The target is the THUMP domain of ribosomal RNA large subunit methyltransferase K/L from Dichelobacter nodosus.

Target sequence: TFYRLCLWSRTASRVLLVLAHENVDSAEAIYEVARNIAWEDHIAPDDTFAVRFNGLGCGIRNTQFGALKIKDAVVDRLRDIVKRRPDVDAKTPDILLDAHLHKNELTLALDL

Starting minibinder: MYYLIIFKDPKGREYVIVRDLKTGKSAIFYKEKNSSEWKLLEGDKYDAKKFLKLILNAYDLLQ

Predicted structure:
Amino acid sequence: TFYRLCLWSRTASRVLLVLAHENVDSAEAIYEVARNIAWEDHIAPDDTFAVRFNGLGCGIRNTQFGALKIKDAVVDRLRDIVKRRPDVDAKTPDILLDAHLHKNELTLALDL
Amino acid sequence: MYYLIIFKDPKGREYVIVRDLKTGKSAIFYKEKNSSEWKLLEGDKYDAKKFLKLILNAYDLLQ
């Protein structure tokens, strides 16, 4: 509420919730970082989500593979913890996950 | 876990408010319209280095 009022009273803006900012050295490490995030706190049962992945390296040779690794981790987490399979909607997701990989640094954020 | 709030003023100066949700510490940085340098406006300077690195990486997500 506070930051919404501030944003609307001044200029156009973006809000990010950064869930992880860690070093990784492999696609498997990327999966594990994402797998350890409590997605059940951020993605409601009826929410759809999508992953936007930018960057290459650490075994990620194209951004679609990076996005897939994170998507798999989110789905696997939610199935294990809350016994639900979240819906993926690449066009109009309720929840957009942003991922950036630069020189072994992975940043995962929710674009609010 | 961090909140980042990014906005511009009418003159095109950009601001980022960063809050570390674990510690409750926060900082405000700004960047002039045509500059690549973020400067600390408010906050604990001992945390500024960590926040700045986070802001630089997270800012690329928005571009």

Every structure and outcome here is a model's prediction, and none is a laboratory measurement.

## Step 1: Y3L and N57S

Y3, in the binder's first strand, rests on target L17 and L112. N57, in its helix, lies against target H21 and hydrogen-bonds to E105. The double mutant ranks better and becomes the template, the design on which further mutations are made. L3 only grazes target V15 and L16, S57 hydrogen-bonds to target T107, and binder F7 reaches target L5. A small polar side chain may fit better between helix and target sheet, though either mutation could be responsible.

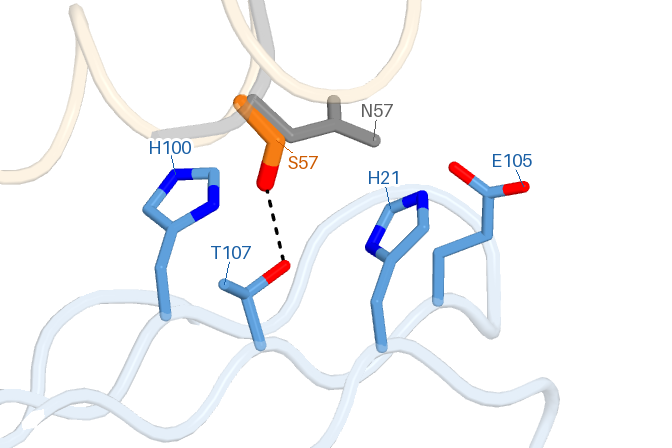
N57S beside target H21, H100, E105 and T107, with the old side chain gray, the new one orange and target residues blue. Dashes in these pictures mark polar contacts in a single prediction; the text goes by what most predictions agree on, which may be fewer bonds.

## Step 2: K8Y and L61I

Binder K8 hydrogen-bonds through its backbone to target T11, and L61 covers target D98, A99 and H100. The ranking hardly moves, so the template stays. Y8 merely brushes target S13, while I61 trades target A99 for L16 and T107. Gains and losses may cancel.

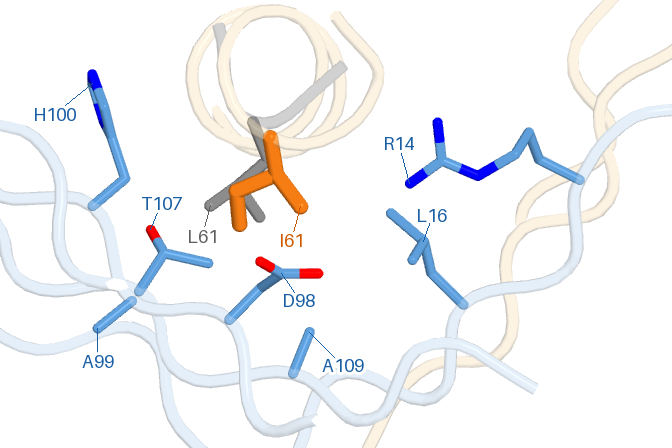
L61I among target residues including L16, D98, A99, H100 and T107.

## Step 3: L3W and S57Q

Binder L3 skims target V15 and L16, and S57 hydrogen-bonds to target T107. With both enlarged, the design is predicted to bind much more weakly and is dropped. W3 contacts target V15, L17 and L112, and Q57 keeps the hydrogen bond, so the new contacts do not explain the fall. Binder I6 loses target L16, perhaps a sign that the added bulk disturbs the fit.

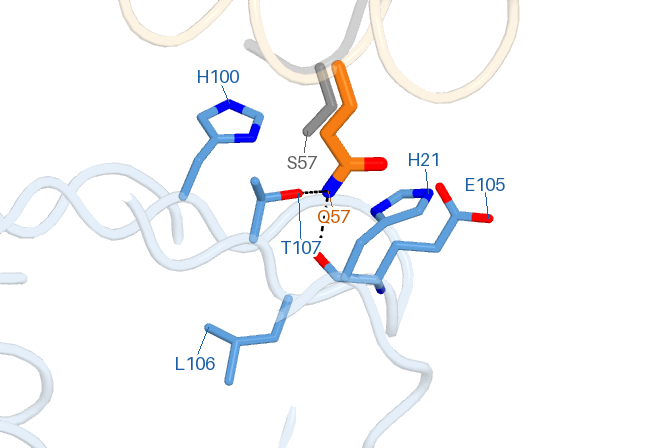
S57Q with target H21, H100, E105 and T107.

## Step 4: L4P, S57E and L61K

Binder L4 pairs backbone to backbone with target L16, S57 bonds to target T107, and L61 sits on target D98, A99 and H100. This variant is far less likely to bind, by the model, and is discarded. It cannot be placed reliably, so its contacts are unknown. Proline lacks a backbone NH and could break the strand pairing, but the new charges on the helix may also contribute.

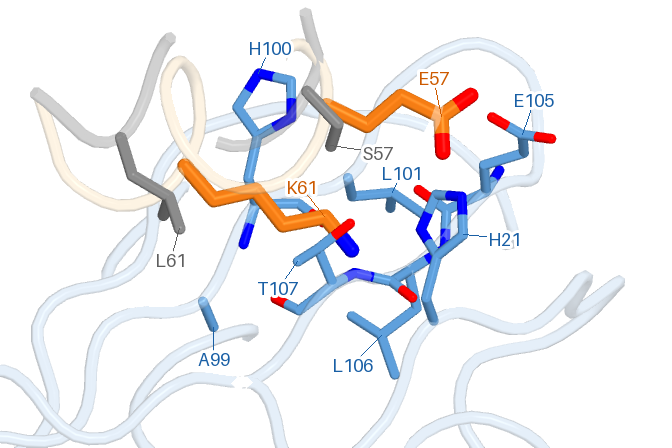
L61K and S57E laid onto the earlier design's pose, near target H21, A99, H100, E105 and T107.

## Step 5: K53R

K53, on the binder's helix, forms a salt bridge with target E105. Arginine ranks about the same and is not adopted. The bridge persists and binder Y15 meets target L5. Either positive side chain appears to do the same job.

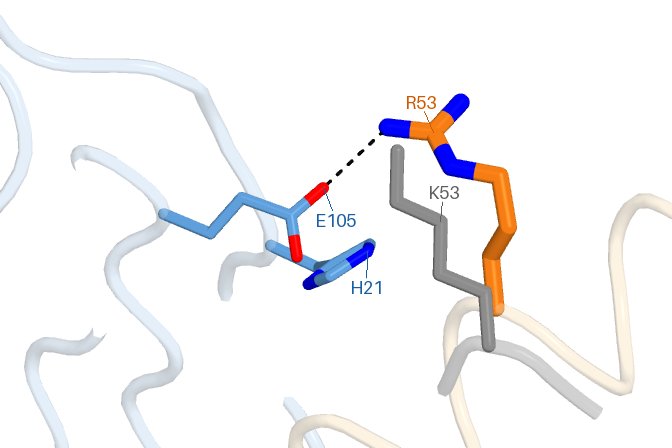
K53R next to target H21 and E105.

## Step 6: I6E and K53G

Binder I6 pairs with the backbone of target R14 and leans on L16, while K53 bridges to target E105. Predicted binding is essentially unchanged, and the template stands. E6 makes backbone bonds to target S13 and R14, and G53 has only a faint contact with target H21. The salt bridge seems dispensable, unless the extended strand pairing offsets its loss.

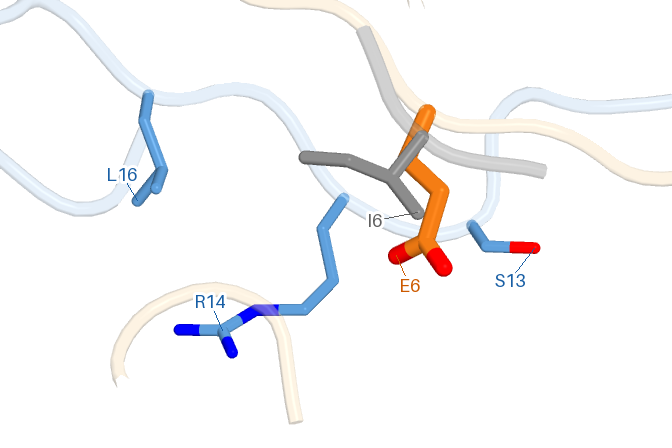
I6E alongside target S13, R14 and L16.

## Step 7: F7T, E42H and L61S

In the binder, F7 touches target L5 and S9, E42 just reaches target T1, and L61 lies over target D98, A99 and H100. The variant ranks about level with the template and is not kept. T7 hydrogen-bonds to the backbone of target T11, S61 bonds to target H100, and H42 has no lasting partner. New polar contacts may compensate for lost hydrophobic packing.

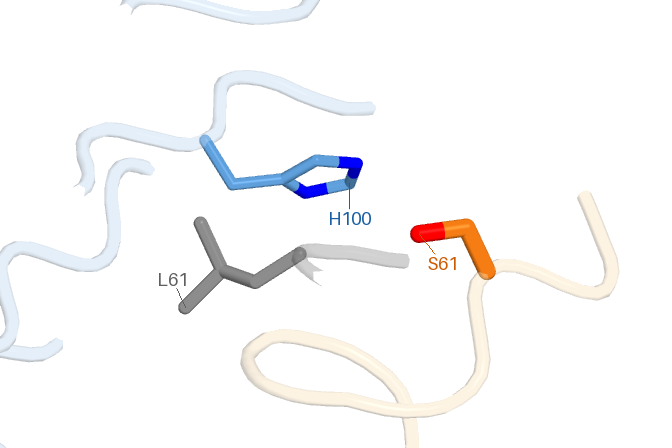
L61S at target H100, with the old binder laid onto the new pose.

## Step 8: L62F

L62, near the end of the binder's helix, rests against target R14. Phenylalanine leaves the ranking much as it was, so leucine stays. F62 settles on target L16 instead, and binder F7 and E42 pick up target A12 and T1, respectively. The ring apparently relocates the packing without improving it.

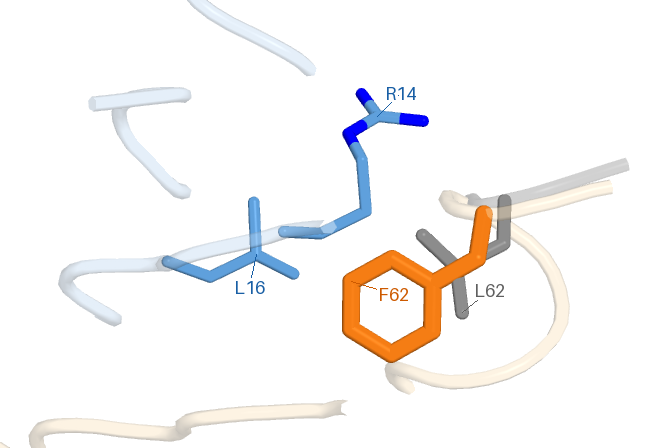
L62F with target R14 and L16.

## Step 9: I6F

Binder I6 bonds to the backbone of target R14 and contacts L16. This single mutant is predicted to bind more tightly and becomes the template. F6 keeps the backbone bond but not the L16 contact, and binder S57 loses its bond to target T107. Meanwhile, binder P10 and Y15 meet target W8 and L5, respectively. The benefit may be indirect, through better seating against the target's helix, although those contacts also appear in step 2 without a gain.

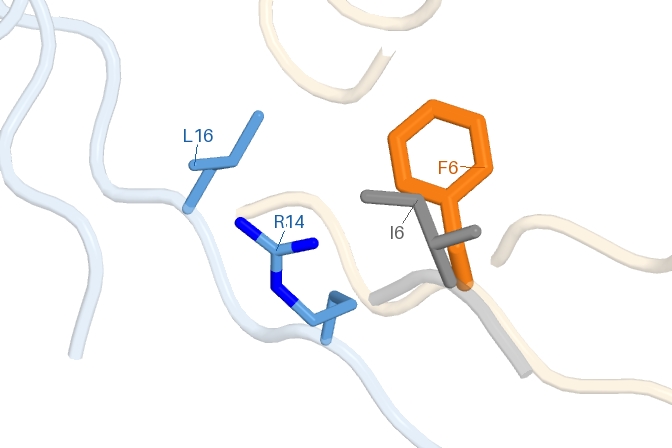
I6F beside target R14 and L16.

## Step 10: I28W

I28, in the binder's third strand, touches target L5. The model finds the mutant about as likely to bind, and the template is retained. W28 spreads over target T1, F2 and L5, but binder F7, D9 and P10 all lose target W8. One hydrophobic patch seems to be traded for another.

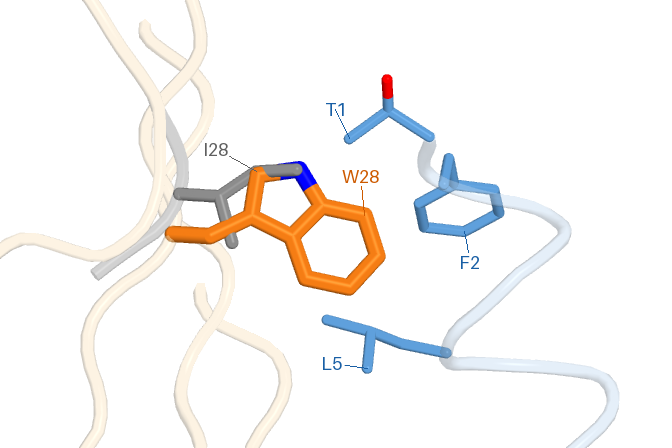
I28W near target T1, F2 and L5.

## Step 11: E42Q

E42, in the binder's fourth strand, has no persistent target contact in this template. Removing its charge makes no clear difference to the ranking, and E42 remains. Q42 is equally unengaged, which probably explains the indifference.

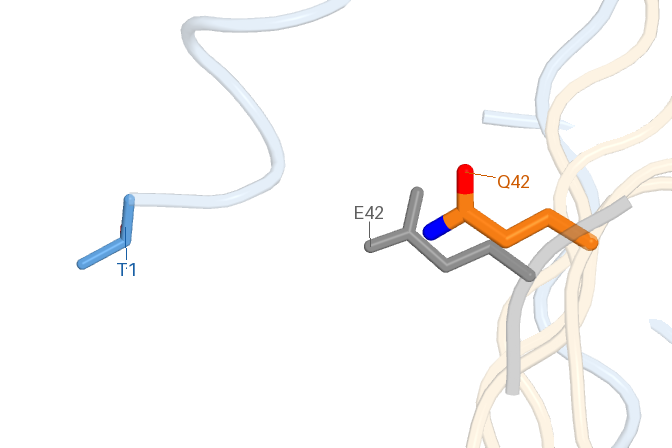
E42Q and target T1.

## Step 12: P10Q

P10, in a binder loop, lies against target W8. The mutant ranks about the same and is set aside. Q10 finds no stable partner, and binder D9 and Y15 also come away from W8. This suggests that these contacts with W8 add little.

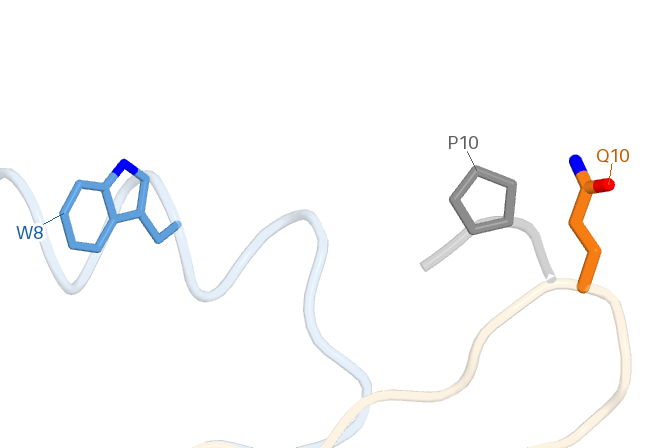
P10Q near target W8.

## Step 13: Y2N, K53R and D60E

Binder Y2 pairs with the backbone of target V18, K53 bridges to target E105, and D60 touches target H100. Together the mutations rank better, and all enter the template. N2 and E60 keep their predecessors' contacts, whereas R53 gives up the salt bridge and only brushes target H21. The contacts do not account for the gain. Glutamate's greater helix propensity might help, but its effect is not isolated.

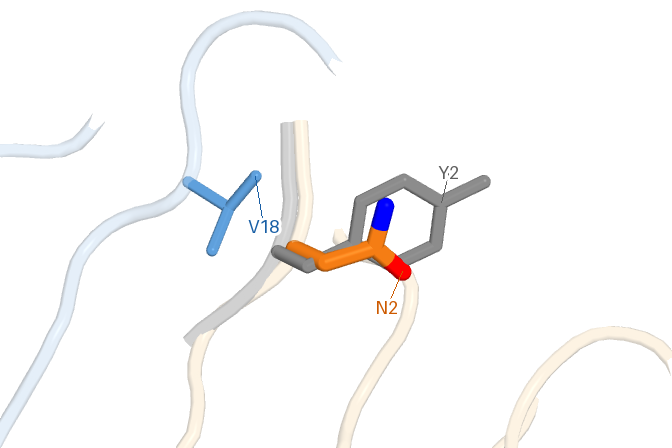
Y2N opposite target V18.

## Step 14: N2I and L61I

Binder N2 holds the backbone bond to target V18, and L61 contacts target D98, A99 and H100. The result is more likely to bind, by the model, and takes over as template. I2 preserves the pairing, and I61 exchanges target A99 for L16. Binder L4 gains target V18, while S57 switches its hydrogen bonding from target E105 to H100 and T107. Since L61I brings no gain alongside K8Y in step 2, the strand-favoring isoleucine at position 2 may matter, though the templates differ.

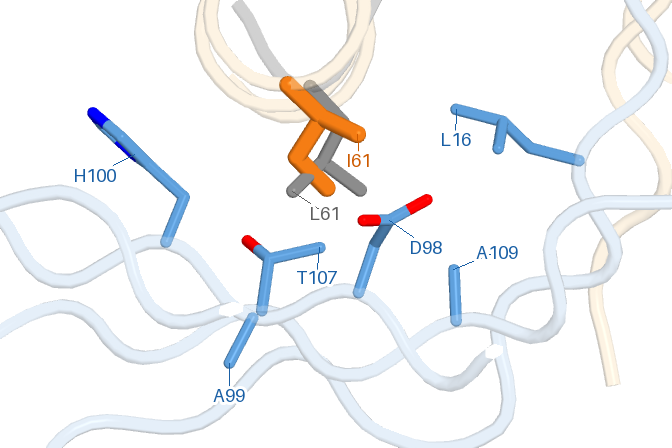
L61I with target L16, D98, A99, H100 and T107.

## Step 15: I5L and S57K

Binder I5 sits on target V15, and S57 hydrogen-bonds to target H100 and T107. The pair ranks far worse and is rejected. L5 retains V15 and adds target S9. K57 still touches H100 and T107 but bonds to neither, and binder E60 loses H100. A long side chain replacing a snug hydroxyl is a plausible cause, though I5L may share the blame.

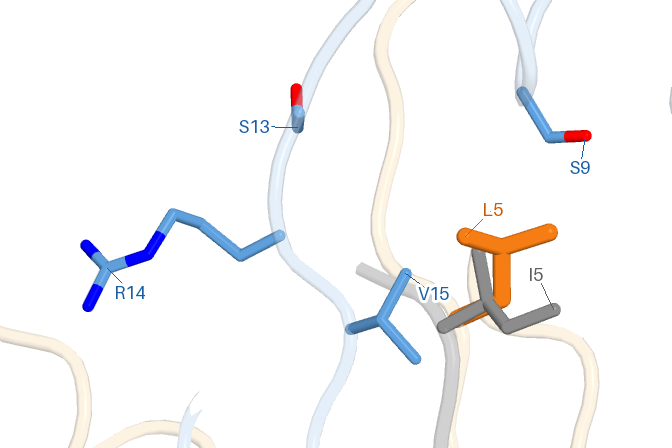
I5L among target S9, S13, R14 and V15.

## Step 16: I5V, A58E and E60Y

In the binder, I5 contacts target V15, A58 lightly touches target L16, and E60 rests on target H100. Predicted binding is much weaker, so the template holds. V5 keeps V15, but Y60 has no settled contact. E58 presses on target L16 and hydrogen-bonds to T107, while binder S57 loses T107 and I61 loses L16. A carboxylate wedged beside a hydrophobic residue could be costly, but the mutations are not tested separately.

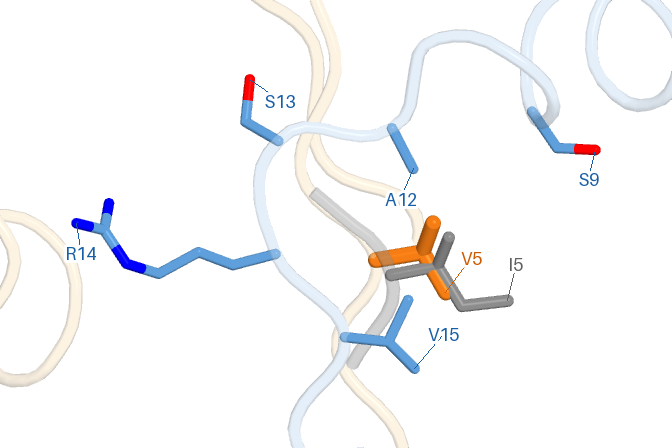
I5V with target S9, A12, S13, R14 and V15.

## Step 17: L62V

Binder L62 now lies against both R14 and L16 of the target. The valine mutant is predicted to bind more tightly and becomes the template. V62 keeps both contacts and adds a hydrogen bond from its backbone to R14. A compact side chain may let the helix end approach more closely, consistent with the lack of gain from phenylalanine in step 8.

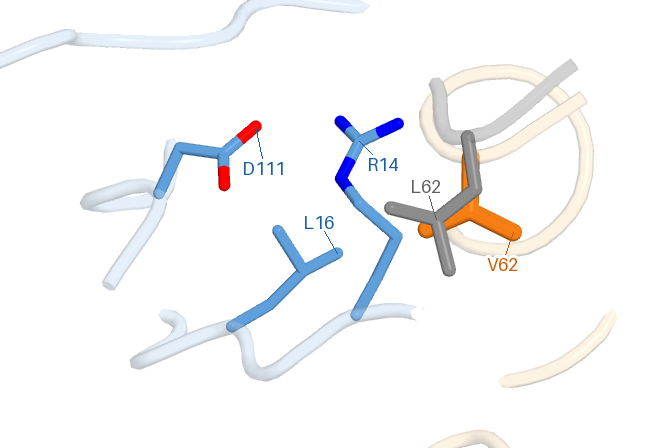
L62V near target R14, L16 and D111.

## Step 18: I2P and S57K

Binder I2 pairs with the backbone of target V18, and S57 bonds to target H100 and T107. By the model, this design is much less likely to bind, and neither mutation is kept. P2 retains the backbone bond, but binder L4 loses its packing on V18. K57 turns to target H21 and forms a salt bridge with E105. That bridge apparently cannot make up for the lost serine bonds, a strand distorted by proline, or both.

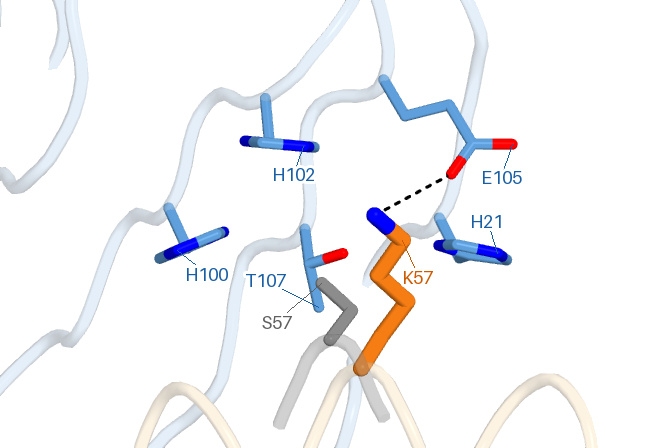
S57K among target H21, H100, H102, E105 and T107.

## The resulting design and what the target favors

The best design comes from step 17. It carries Y2I, Y3L, I6F, K53R, N57S, D60E, L61I and L62V, ranks far better than the start, and has a confidently predicted interface.

Final sequence: MILLIFFKDPKGREYVIVRDLKTGKSAIFYKEKNSSEWKLLEGDKYDAKKFLRLILSAYEIVQ

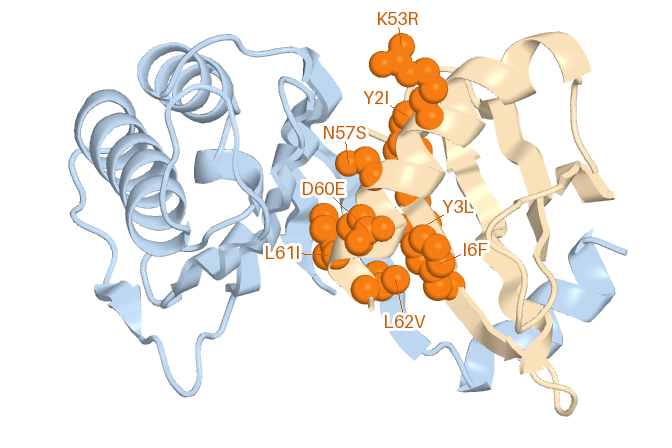
The final complex, with the target pale blue, the binder pale orange and side chains that differ from the start as orange spheres.

The predictions favor a binder strand that extends the target's sheet, with binder positions 2, 4 and 6 pairing with the backbones of target V18, L16 and S13/R14. Hydrophobic residues suit this strand: I2, L4 against target V18, I5 against target V15, and F6, which helps as a single mutation. Both variants with proline here rank far worse, although each also changes position 57.

On the binder's helix, the model prefers compact side chains facing the target's sheet. S57 hydrogen-bonds to target H100 and T107, I61 covers target L16 and D98 through H100, and V62, also beneficial alone, fits against target R14 and L16. Every variant with glutamine, glutamate or lysine at 57, or glutamate at 58, ranks far worse. These always come with other mutations, but the pattern argues for keeping S57 and A58.

The periphery looks more tolerant. Binder F7, Y15 and I28 cover the target's L5/W8 patch, yet enlarging I28 brings no predicted gain. Binder position 42 and the salt bridge from 53 to target E105 appear to matter little. Above all, the predictions favor intact strand pairing and a closely seated helix, without long or charged side chains at binder positions 57 and 58.